# Side-chain replacements in a minibinder against an HxlR-type helix-turn-helix protein

An arginine in a loop of the target, an HTH hxlR-type domain-containing protein, stood out at the modelled binding site, where it faced a row of acidic residues on the minibinder's first helix. Beside it, a target helix presented a largely nonpolar surface of glycine, valine and phenylalanine. Every structure and outcome described here came from computation, and none from experiment.

Target sequence: MSRKLIHNPNHCPMIHATNIIGNKWAPIIIYVLEERKLRFGQLVVFVEGISRKVLTEQLKELEQKKVVKRESFAEVPPRVEYSLTEWGKELLPILSQLCTWGAGISIDSDDEKNITIQKRV

Starting binder, 73 residues: SNKVYTPAEQRALEELGDAVDELMAIVGEERDESVRARSRSIALRALALAHNGDLAQIREARRMVLDAIPEVR

Here is the predicted structure of the unmutated complex.
Amino acid sequence: MSRKLIHNPNHCPMIHATNIIGNKWAPIIIYVLEERKLRFGQLVVFVEGISRKVLTEQLKELEQKKVVKRESFAEVPPRVEYSLTEWGKELLPILSQLCTWGAGISIDSDDEKNITIQKRV
Amino acid sequence: SNKVYTPAEQRALEELGDAVDELMAIVGEERDESVRARSRSIALRALALAHNGDLAQIREARRMVLDAIPEVR
Repeated sequence: MSRKLIHNPNHCPMIHATNIIGNKWAPIIIYVLEERKLRFGQLVVFVEGISRKVLTEQLKELEQKKVVKRESFAEVPPRVEYSLTEWGKELLPILSQLCTWGAGISIDSDDEKNITIQKRV
Repeated sequence: SNKVYTPAEQRALEELGDAVDELMAIVGEERDESVRARSRSIALRALALAHNGDLAQIREARRMVLDAIPEVR
């Protein structure tokens, strides 16, 4: 497909993409968020196996990268909601294809610490 | 897949969210994996019940979560 020569791999757009989704949790969080607004507790529930500390770190990074937006409402206690930015939503069809491709991989039941993307079919 | 919720349903969903946040924060400090897994399962079922639910279903989902919170209250 591509006939473009890449002179410096560190300037390749693929590196920009993998800096965002090139870890276990970020693509799962993005996929779980979809087109909705979710609270922190809901994300802990929906992203199986993630710790609160790791979720906090991932959400902060995704917010800094403009993939996720965080909205805070002045209530008692304060209510915070997370959602994808319009830029972040552009990843959803890409991740859907990646999830479909990954569904062909057999997961060993002895390795239950691995997190699979929850898919609604 | 997304219904338009009434104002009462929206308020009930916010209250459910508060309860889920509380449960997940409490069990985040719990060392017993079986307790954490059971609490997560209850929260997941409650959120599923509330999804596209009417007012009664959303309130039932909240009750399920509150019943799972330890009796330190």

In the starting model, binder residues Glu14, Asp18 and Asp21 met that arginine, Arg39. Val20 and Met24 on the binder's first helix, together with Arg40, Ala43, Leu44 and Leu47 on its second, covered the target surface from Gly41 to Phe46.

## Step 1: E14Q

E14Q, on the first helix, underperformed the starting design in silico by a wide margin. Glu14 had formed a salt bridge with target Arg79 and a hydrogen bond from its own backbone to target Arg39, while lying near the like charge of target Glu75. Glutamine kept the length and removed the charge, and the variant could not be placed reliably on the target. Losing the salt bridge may have cost more than this amide could recover. The starting design remained the current lead.

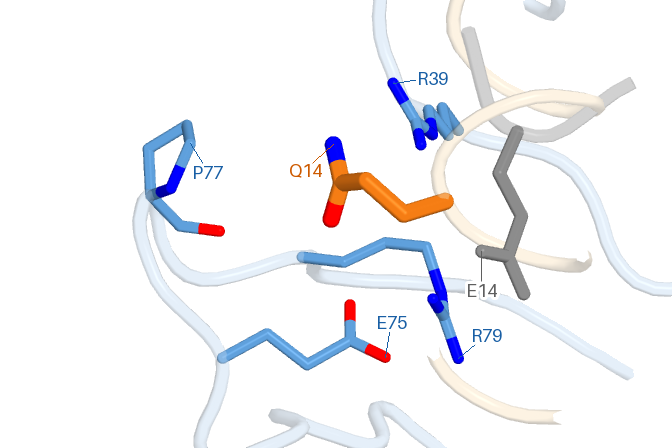
E14Q is shown with the old side chain in gray, the new one in orange, and target Arg39, Glu75, Pro77 and Arg79 in blue. Here and below, any dashes link polar atoms that lie close in one sampled model; only those that persist from model to model count as bonds in the text.

## Step 2: D21F/R40L

The paired replacement D21F/R40L greatly underperformed the current lead in silico and was dropped. On the first helix, Asp21 had rested against target Arg39, paired with its charge and hydrogen-bonded to the backbone of target Gly41. On the second, Arg40 had leaned on target Val45. No dependable bound arrangement emerged for the variant. Phenylalanine could supply none of the aspartate's polar interactions, a plausible cause, although this step did not separate the two replacements.

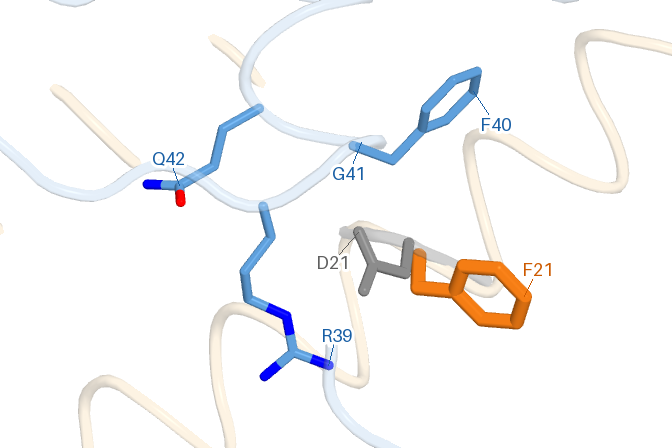
D21F is overlaid on the earlier design's pose beside target Arg39, Phe40, Gly41 and Gln42.

## Step 3: E15R

With E15R, the binder outperformed the starting design in silico and became the current lead. Neither glutamate nor arginine made a lasting contact with the target from this first-helix position, so direct contacts did not explain the gain. Reversing a charge in an acidic stretch of the binder may have improved its longer-range electrostatics near target Glu75.

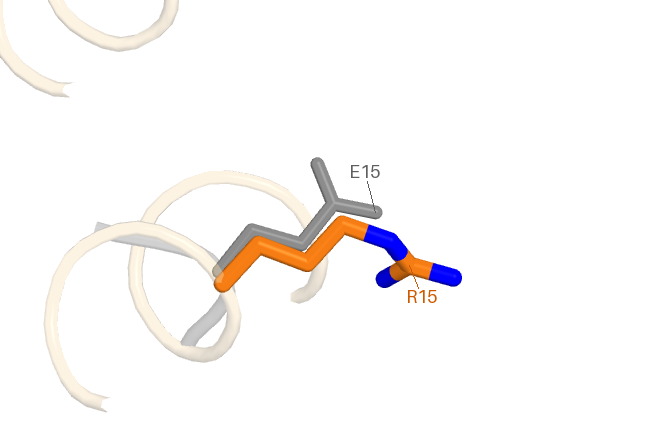
E15R is shown on the binder, with no target residue close enough to be drawn.

## Step 4: E14N

E14N strongly outperformed the current lead in silico. Like the glutamate it replaced, Asn14 hydrogen-bonded through its backbone to target Arg39 and lay against target Arg79. It gave up the salt bridge to Arg79, but it also removed the negative charge next to target Glu75, and binder Arg15 now formed a salt bridge with that glutamate.

Charge removal alone could not account for the result, since glutamine had removed the same charge in step 1, though without Arg15 present. The shorter amide may have fitted better while allowing its neighbor to reach Glu75. The current lead now carried E14N/E15R.

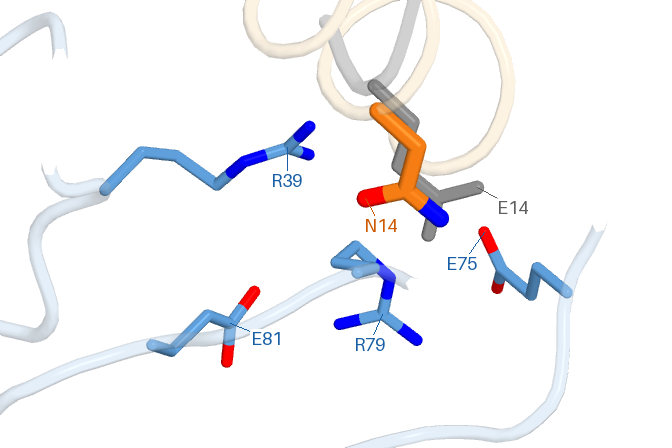
E14N appears among target Arg39, Glu75, Arg79 and Glu81.

## Step 5: N14Q

Lengthening the amide through N14Q gave a variant that badly underperformed the current lead in silico. Whereas Asn14 had held its backbone bond to target Arg39 and its contact with target Arg79, the glutamine variant had no convincing position on the target. Glutamine had now fared poorly both with and without binder Arg15. Because the two amides differed by only a methylene group, the comparison suggested a tight geometric preference. Asn14 was kept.

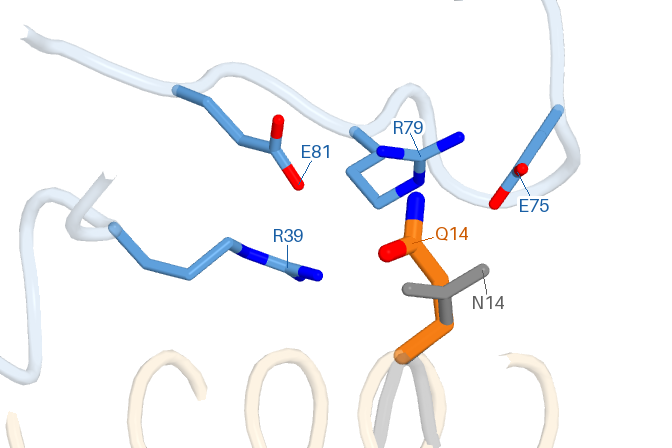
N14Q is superimposed on the earlier design's pose, with target Arg39, Glu75, Arg79 and Glu81.

## Step 6: L47W

On the second helix, L47W underperformed the current lead heavily in silico. Leu47 had fitted against target Gln42, Val45 and Phe46. Tryptophan still reached Gln42 and Phe46 but lost Val45. The first helix was affected too: Arg15 lost its salt bridge to target Glu75, Val20 left target Gly41, and Asp21 no longer packed against target Arg39. The bulky indole probably shifted the binder on the target, loosening contacts well away from the replacement. Leucine stayed.

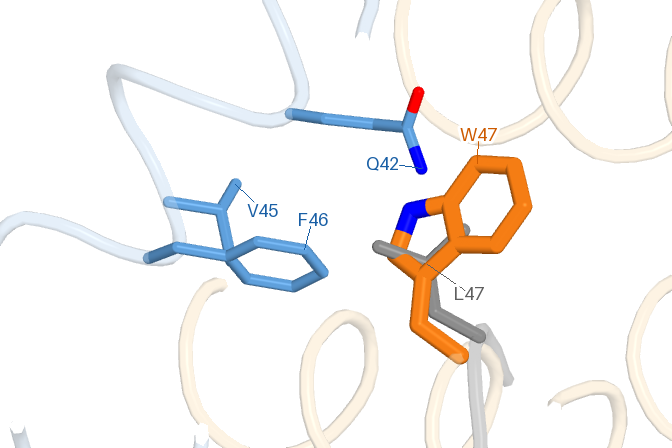
L47W is shown facing target Gln42, Val45 and Phe46.

## Step 7: D21F

Made alone, D21F severely underperformed the current lead in silico and was not retained. The prediction offered no trustworthy complex once Asp21, with its salt bridge to target Arg39 and its hydrogen bond to the backbone of target Gly41, was gone. This replacement was therefore enough to produce a setback like that of step 2, while the effect of R40L remained unknown. A small carboxylate seemed well suited to a spot between a positive side chain and a backbone amide, where an aromatic ring would add bulk and leave polar groups unpaired.

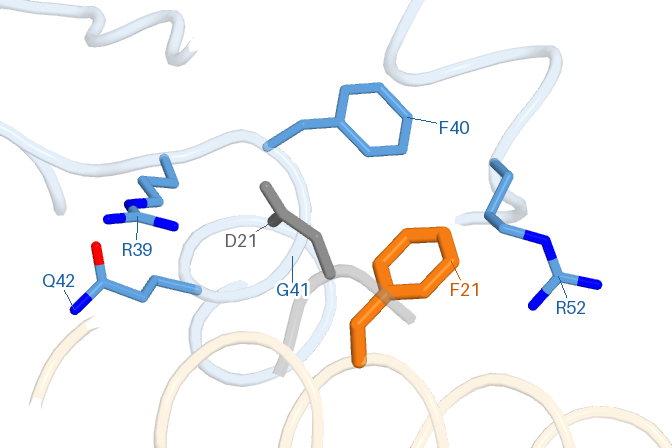
D21F is drawn with target Arg39, Phe40, Gly41, Gln42 and Arg52.

## Step 8: L47S

The L47S variant underperformed the current lead in silico by a large margin. Leucine's contacts with target Gln42, Val45 and Phe46 gave way to a model too uncertain to interpret. Serine was presumably too small and polar to cover this patch. Taken with the tryptophan result, this pointed to a need for a medium-sized nonpolar side chain, and Leu47 was carried forward.

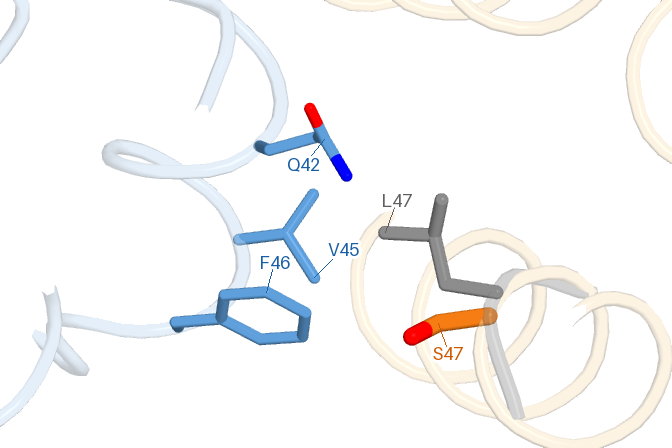
L47S is laid onto the earlier design's pose next to target Gln42, Val45 and Phe46.

## Step 9: E29D/A48Q

Together, E29D/A48Q outperformed the current lead in silico. Glu29, in the loop after the binder's first helix, had made no persistent contact with the target. Asp29 settled against target Ser51 and Arg52 and hydrogen-bonded to the backbone of target Arg52 and Lys53. Its shorter side chain may have held the carboxylate at a suitable distance from the backbone amides at the start of that target helix.

Binder position 48, on the second helix, had no stable target contact as either alanine or glutamine. The new contacts made Asp29 the likelier contributor, but neither replacement was tested alone. Both joined E14N/E15R in the current lead.

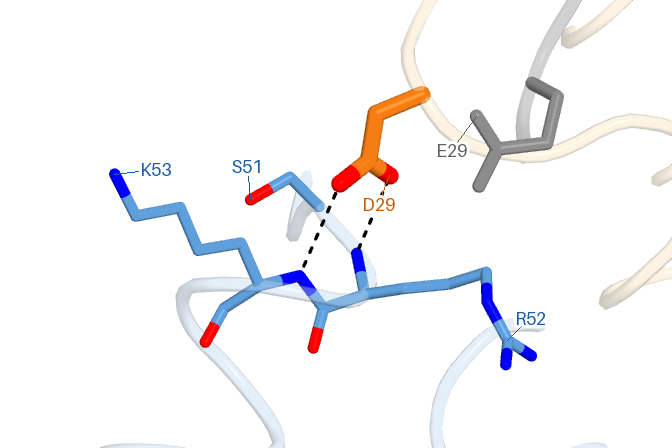
E29D is shown near target Ser51, Arg52 and Lys53, with the old binder laid onto the new pose.

## Step 10: D18L/G28A

D18L/G28A sharply underperformed the current lead in silico. Asp18, on the first helix, had formed a salt bridge with target Arg39 and touched target Pro77. Leucine lay against both but could not pair with the charge. In the binder's loop, Gly28 had only grazed target Arg52, and alanine made no regular contact.

The variant also lost the Asn14 backbone bond to target Arg39, the Arg15 bridge to target Glu75 and the Asp29 contact with target Ser51. Either the missing charge or a less flexible loop could have contributed, and both replacements were discarded.

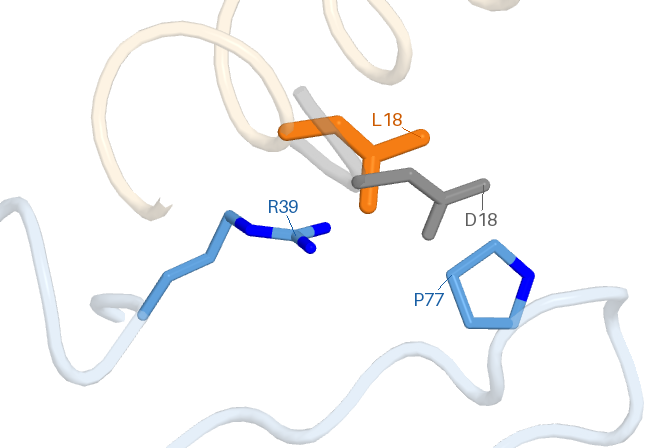
D18L is pictured alongside target Arg39 and Pro77.

## Step 11: M24A

After M24A, the design greatly underperformed the current lead in silico. Met24 had stretched from the first helix across target Gly41, Val44 and Val45, and alanine fell short of Val45. Binder Asp29 gained a salt bridge with target Arg52 but left target Ser51, while Asn14 lost its packing against target Arg79 and Arg15 its bridge to target Glu75. The added ion pair apparently could not make up for thinner nonpolar packing and the accompanying rearrangement. Met24 was retained.

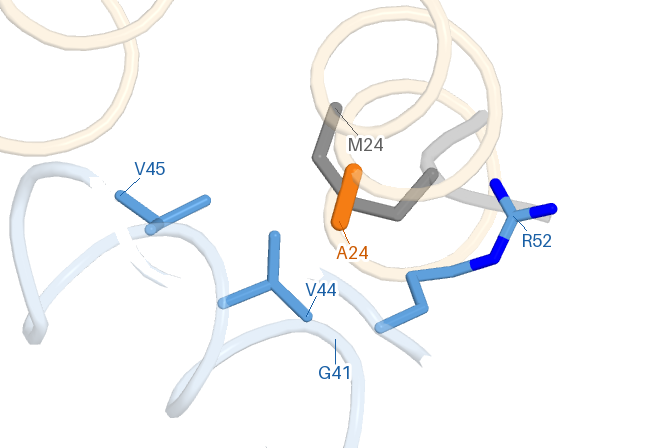
M24A is shown with target Gly41, Val44, Val45 and Arg52.

## Step 12: D54T

D54T performed about on a par with the current lead in silico. This binder loop position had no sustained contact with the target before or after the replacement, consistent with its tolerating a change in both charge and shape. The current lead kept Asp54.

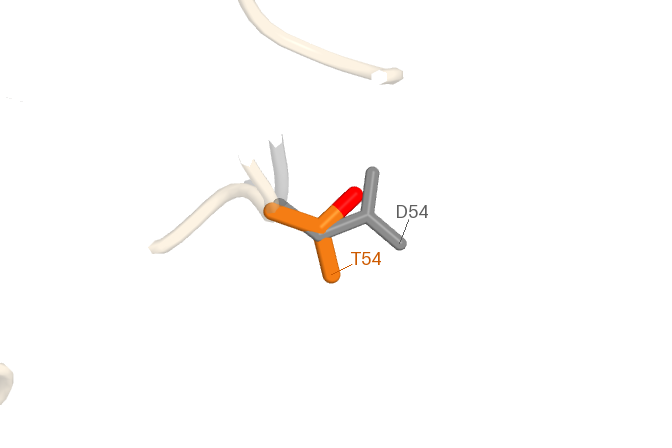
D54T appears without target residues, as none is near enough to be drawn.

## Step 13: D29Y

The loop replacement D29Y underperformed the current lead in silico and was set aside. Tyrosine made no consistent contact with the target, forfeiting aspartate's packing against target Ser51 and Arg52 and its hydrogen bonds to the backbone of Arg52 and Lys53. Since binder Gln48 was unchanged, this step supported a contribution from Asp29 itself. The large ring was probably unable to bring a hydrogen-bond acceptor to the same place.

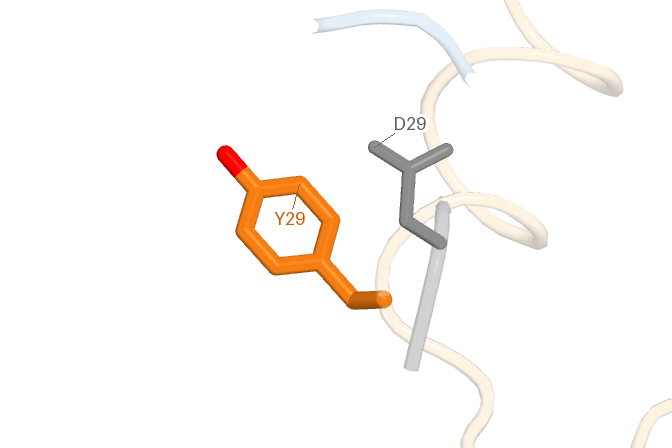
D29Y is shown with the old binder laid onto the new pose and no target residue within drawing distance.

## Step 14: N14W/D29Q

A variant carrying N14W/D29Q underperformed the current lead in silico by a wide gap. Trp14 preserved asparagine's backbone bond to target Arg39 and its packing against target Arg79, but neighboring Arg15 lost its salt bridge with target Glu75. Gln29 kept none of aspartate's hold on target Ser51, Arg52 and Lys53. Crowding by the indole and release of the binder's loop were both plausible causes, and their shares could not be separated. Neither replacement went forward.

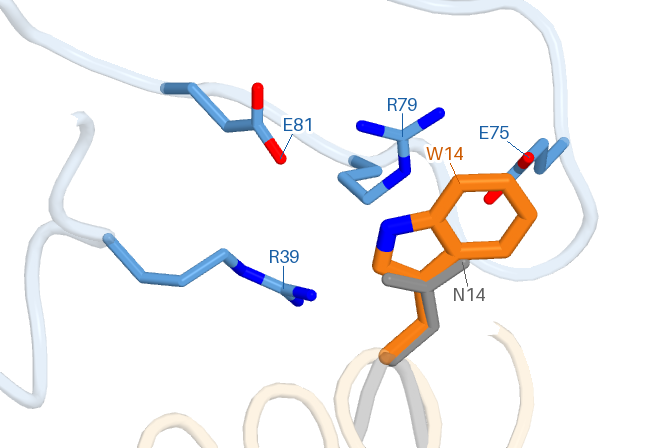
N14W is drawn among target Arg39, Glu75, Arg79 and Glu81.

## Step 15: V20A

Trimming a first-helix side chain with V20A produced a design that underperformed the current lead in silico. Val20 had rested on target Gly41, whereas alanine had no steady partner. With no side chain on the glycine, the binder probably had to supply the bulk needed for close packing at that spot. Valine remained in place.

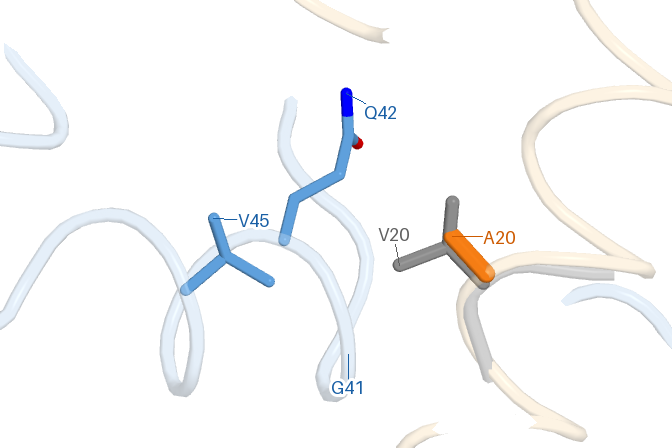
V20A is shown opposite target Gly41, Gln42 and Val45.

## Step 16: M24I/D29L

M24I/D29L heavily underperformed the current lead in silico and was not adopted. Ile24 maintained methionine's contacts with target Gly41, Val44 and Val45 and also reached target Arg52. Leu29, whose side chain could not hydrogen-bond, lost aspartate's contacts with the target, and binder Arg15 again parted from target Glu75. The loss at position 29 resembled that in other variants, but a cost from fitting a beta-branched isoleucine into the first helix could not be excluded.

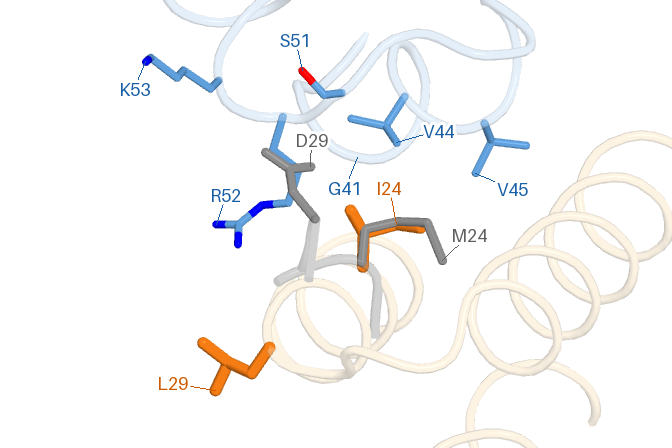
M24I/D29L is shown with target Gly41, Val44, Val45, Ser51, Arg52 and Lys53.

## The E14N/E15R/E29D/A48Q design

The best design overall was the one established in step 9, which far outperformed the starting binder in silico and had a confidently predicted interface.

Final sequence: SNKVYTPAEQRALNRLGDAVDELMAIVGDERDESVRARSRSIALRALQLAHNGDLAQIREARRMVLDAIPEVR

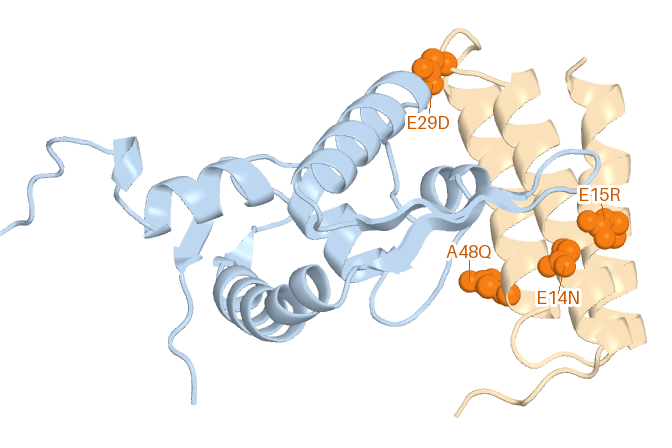
The whole final complex is shown with the target in pale blue, the binder in pale orange and the E14N/E15R/E29D/A48Q side chains as orange spheres.

## What the predictions favored for this target

Around target Arg39, the predictions favored short polar side chains on the binder's first helix. Asp18 and Asp21 paired with the arginine, and Asp21 also bonded to the backbone of target Gly41. The evidence was firmer for Asp21, which was replaced on its own. Asparagine was preferred at binder position 14, against target Arg79, alongside an arginine at 15 that could reach target Glu75.

Over the target helix, the models favored nonpolar side chains of matching size: Val20 on target Gly41, Met24 across target Gly41, Val44 and Val45, and Leu47 against target Gln42, Val45 and Phe46. Binder Arg40, Ala43 and Leu44 completed the cover around Val45, although none was varied alone. In the binder's loop, aspartate was the only residue tried at position 29 that engaged the backbone of target Arg52 and Lys53.

The choices to avoid, for predicted binding, were glutamine at binder position 14, phenylalanine at 21, alanine at 20 or 24, a side chain as large as tryptophan or as small and polar as serine at 47, and longer or bulkier substitutes for aspartate at 29.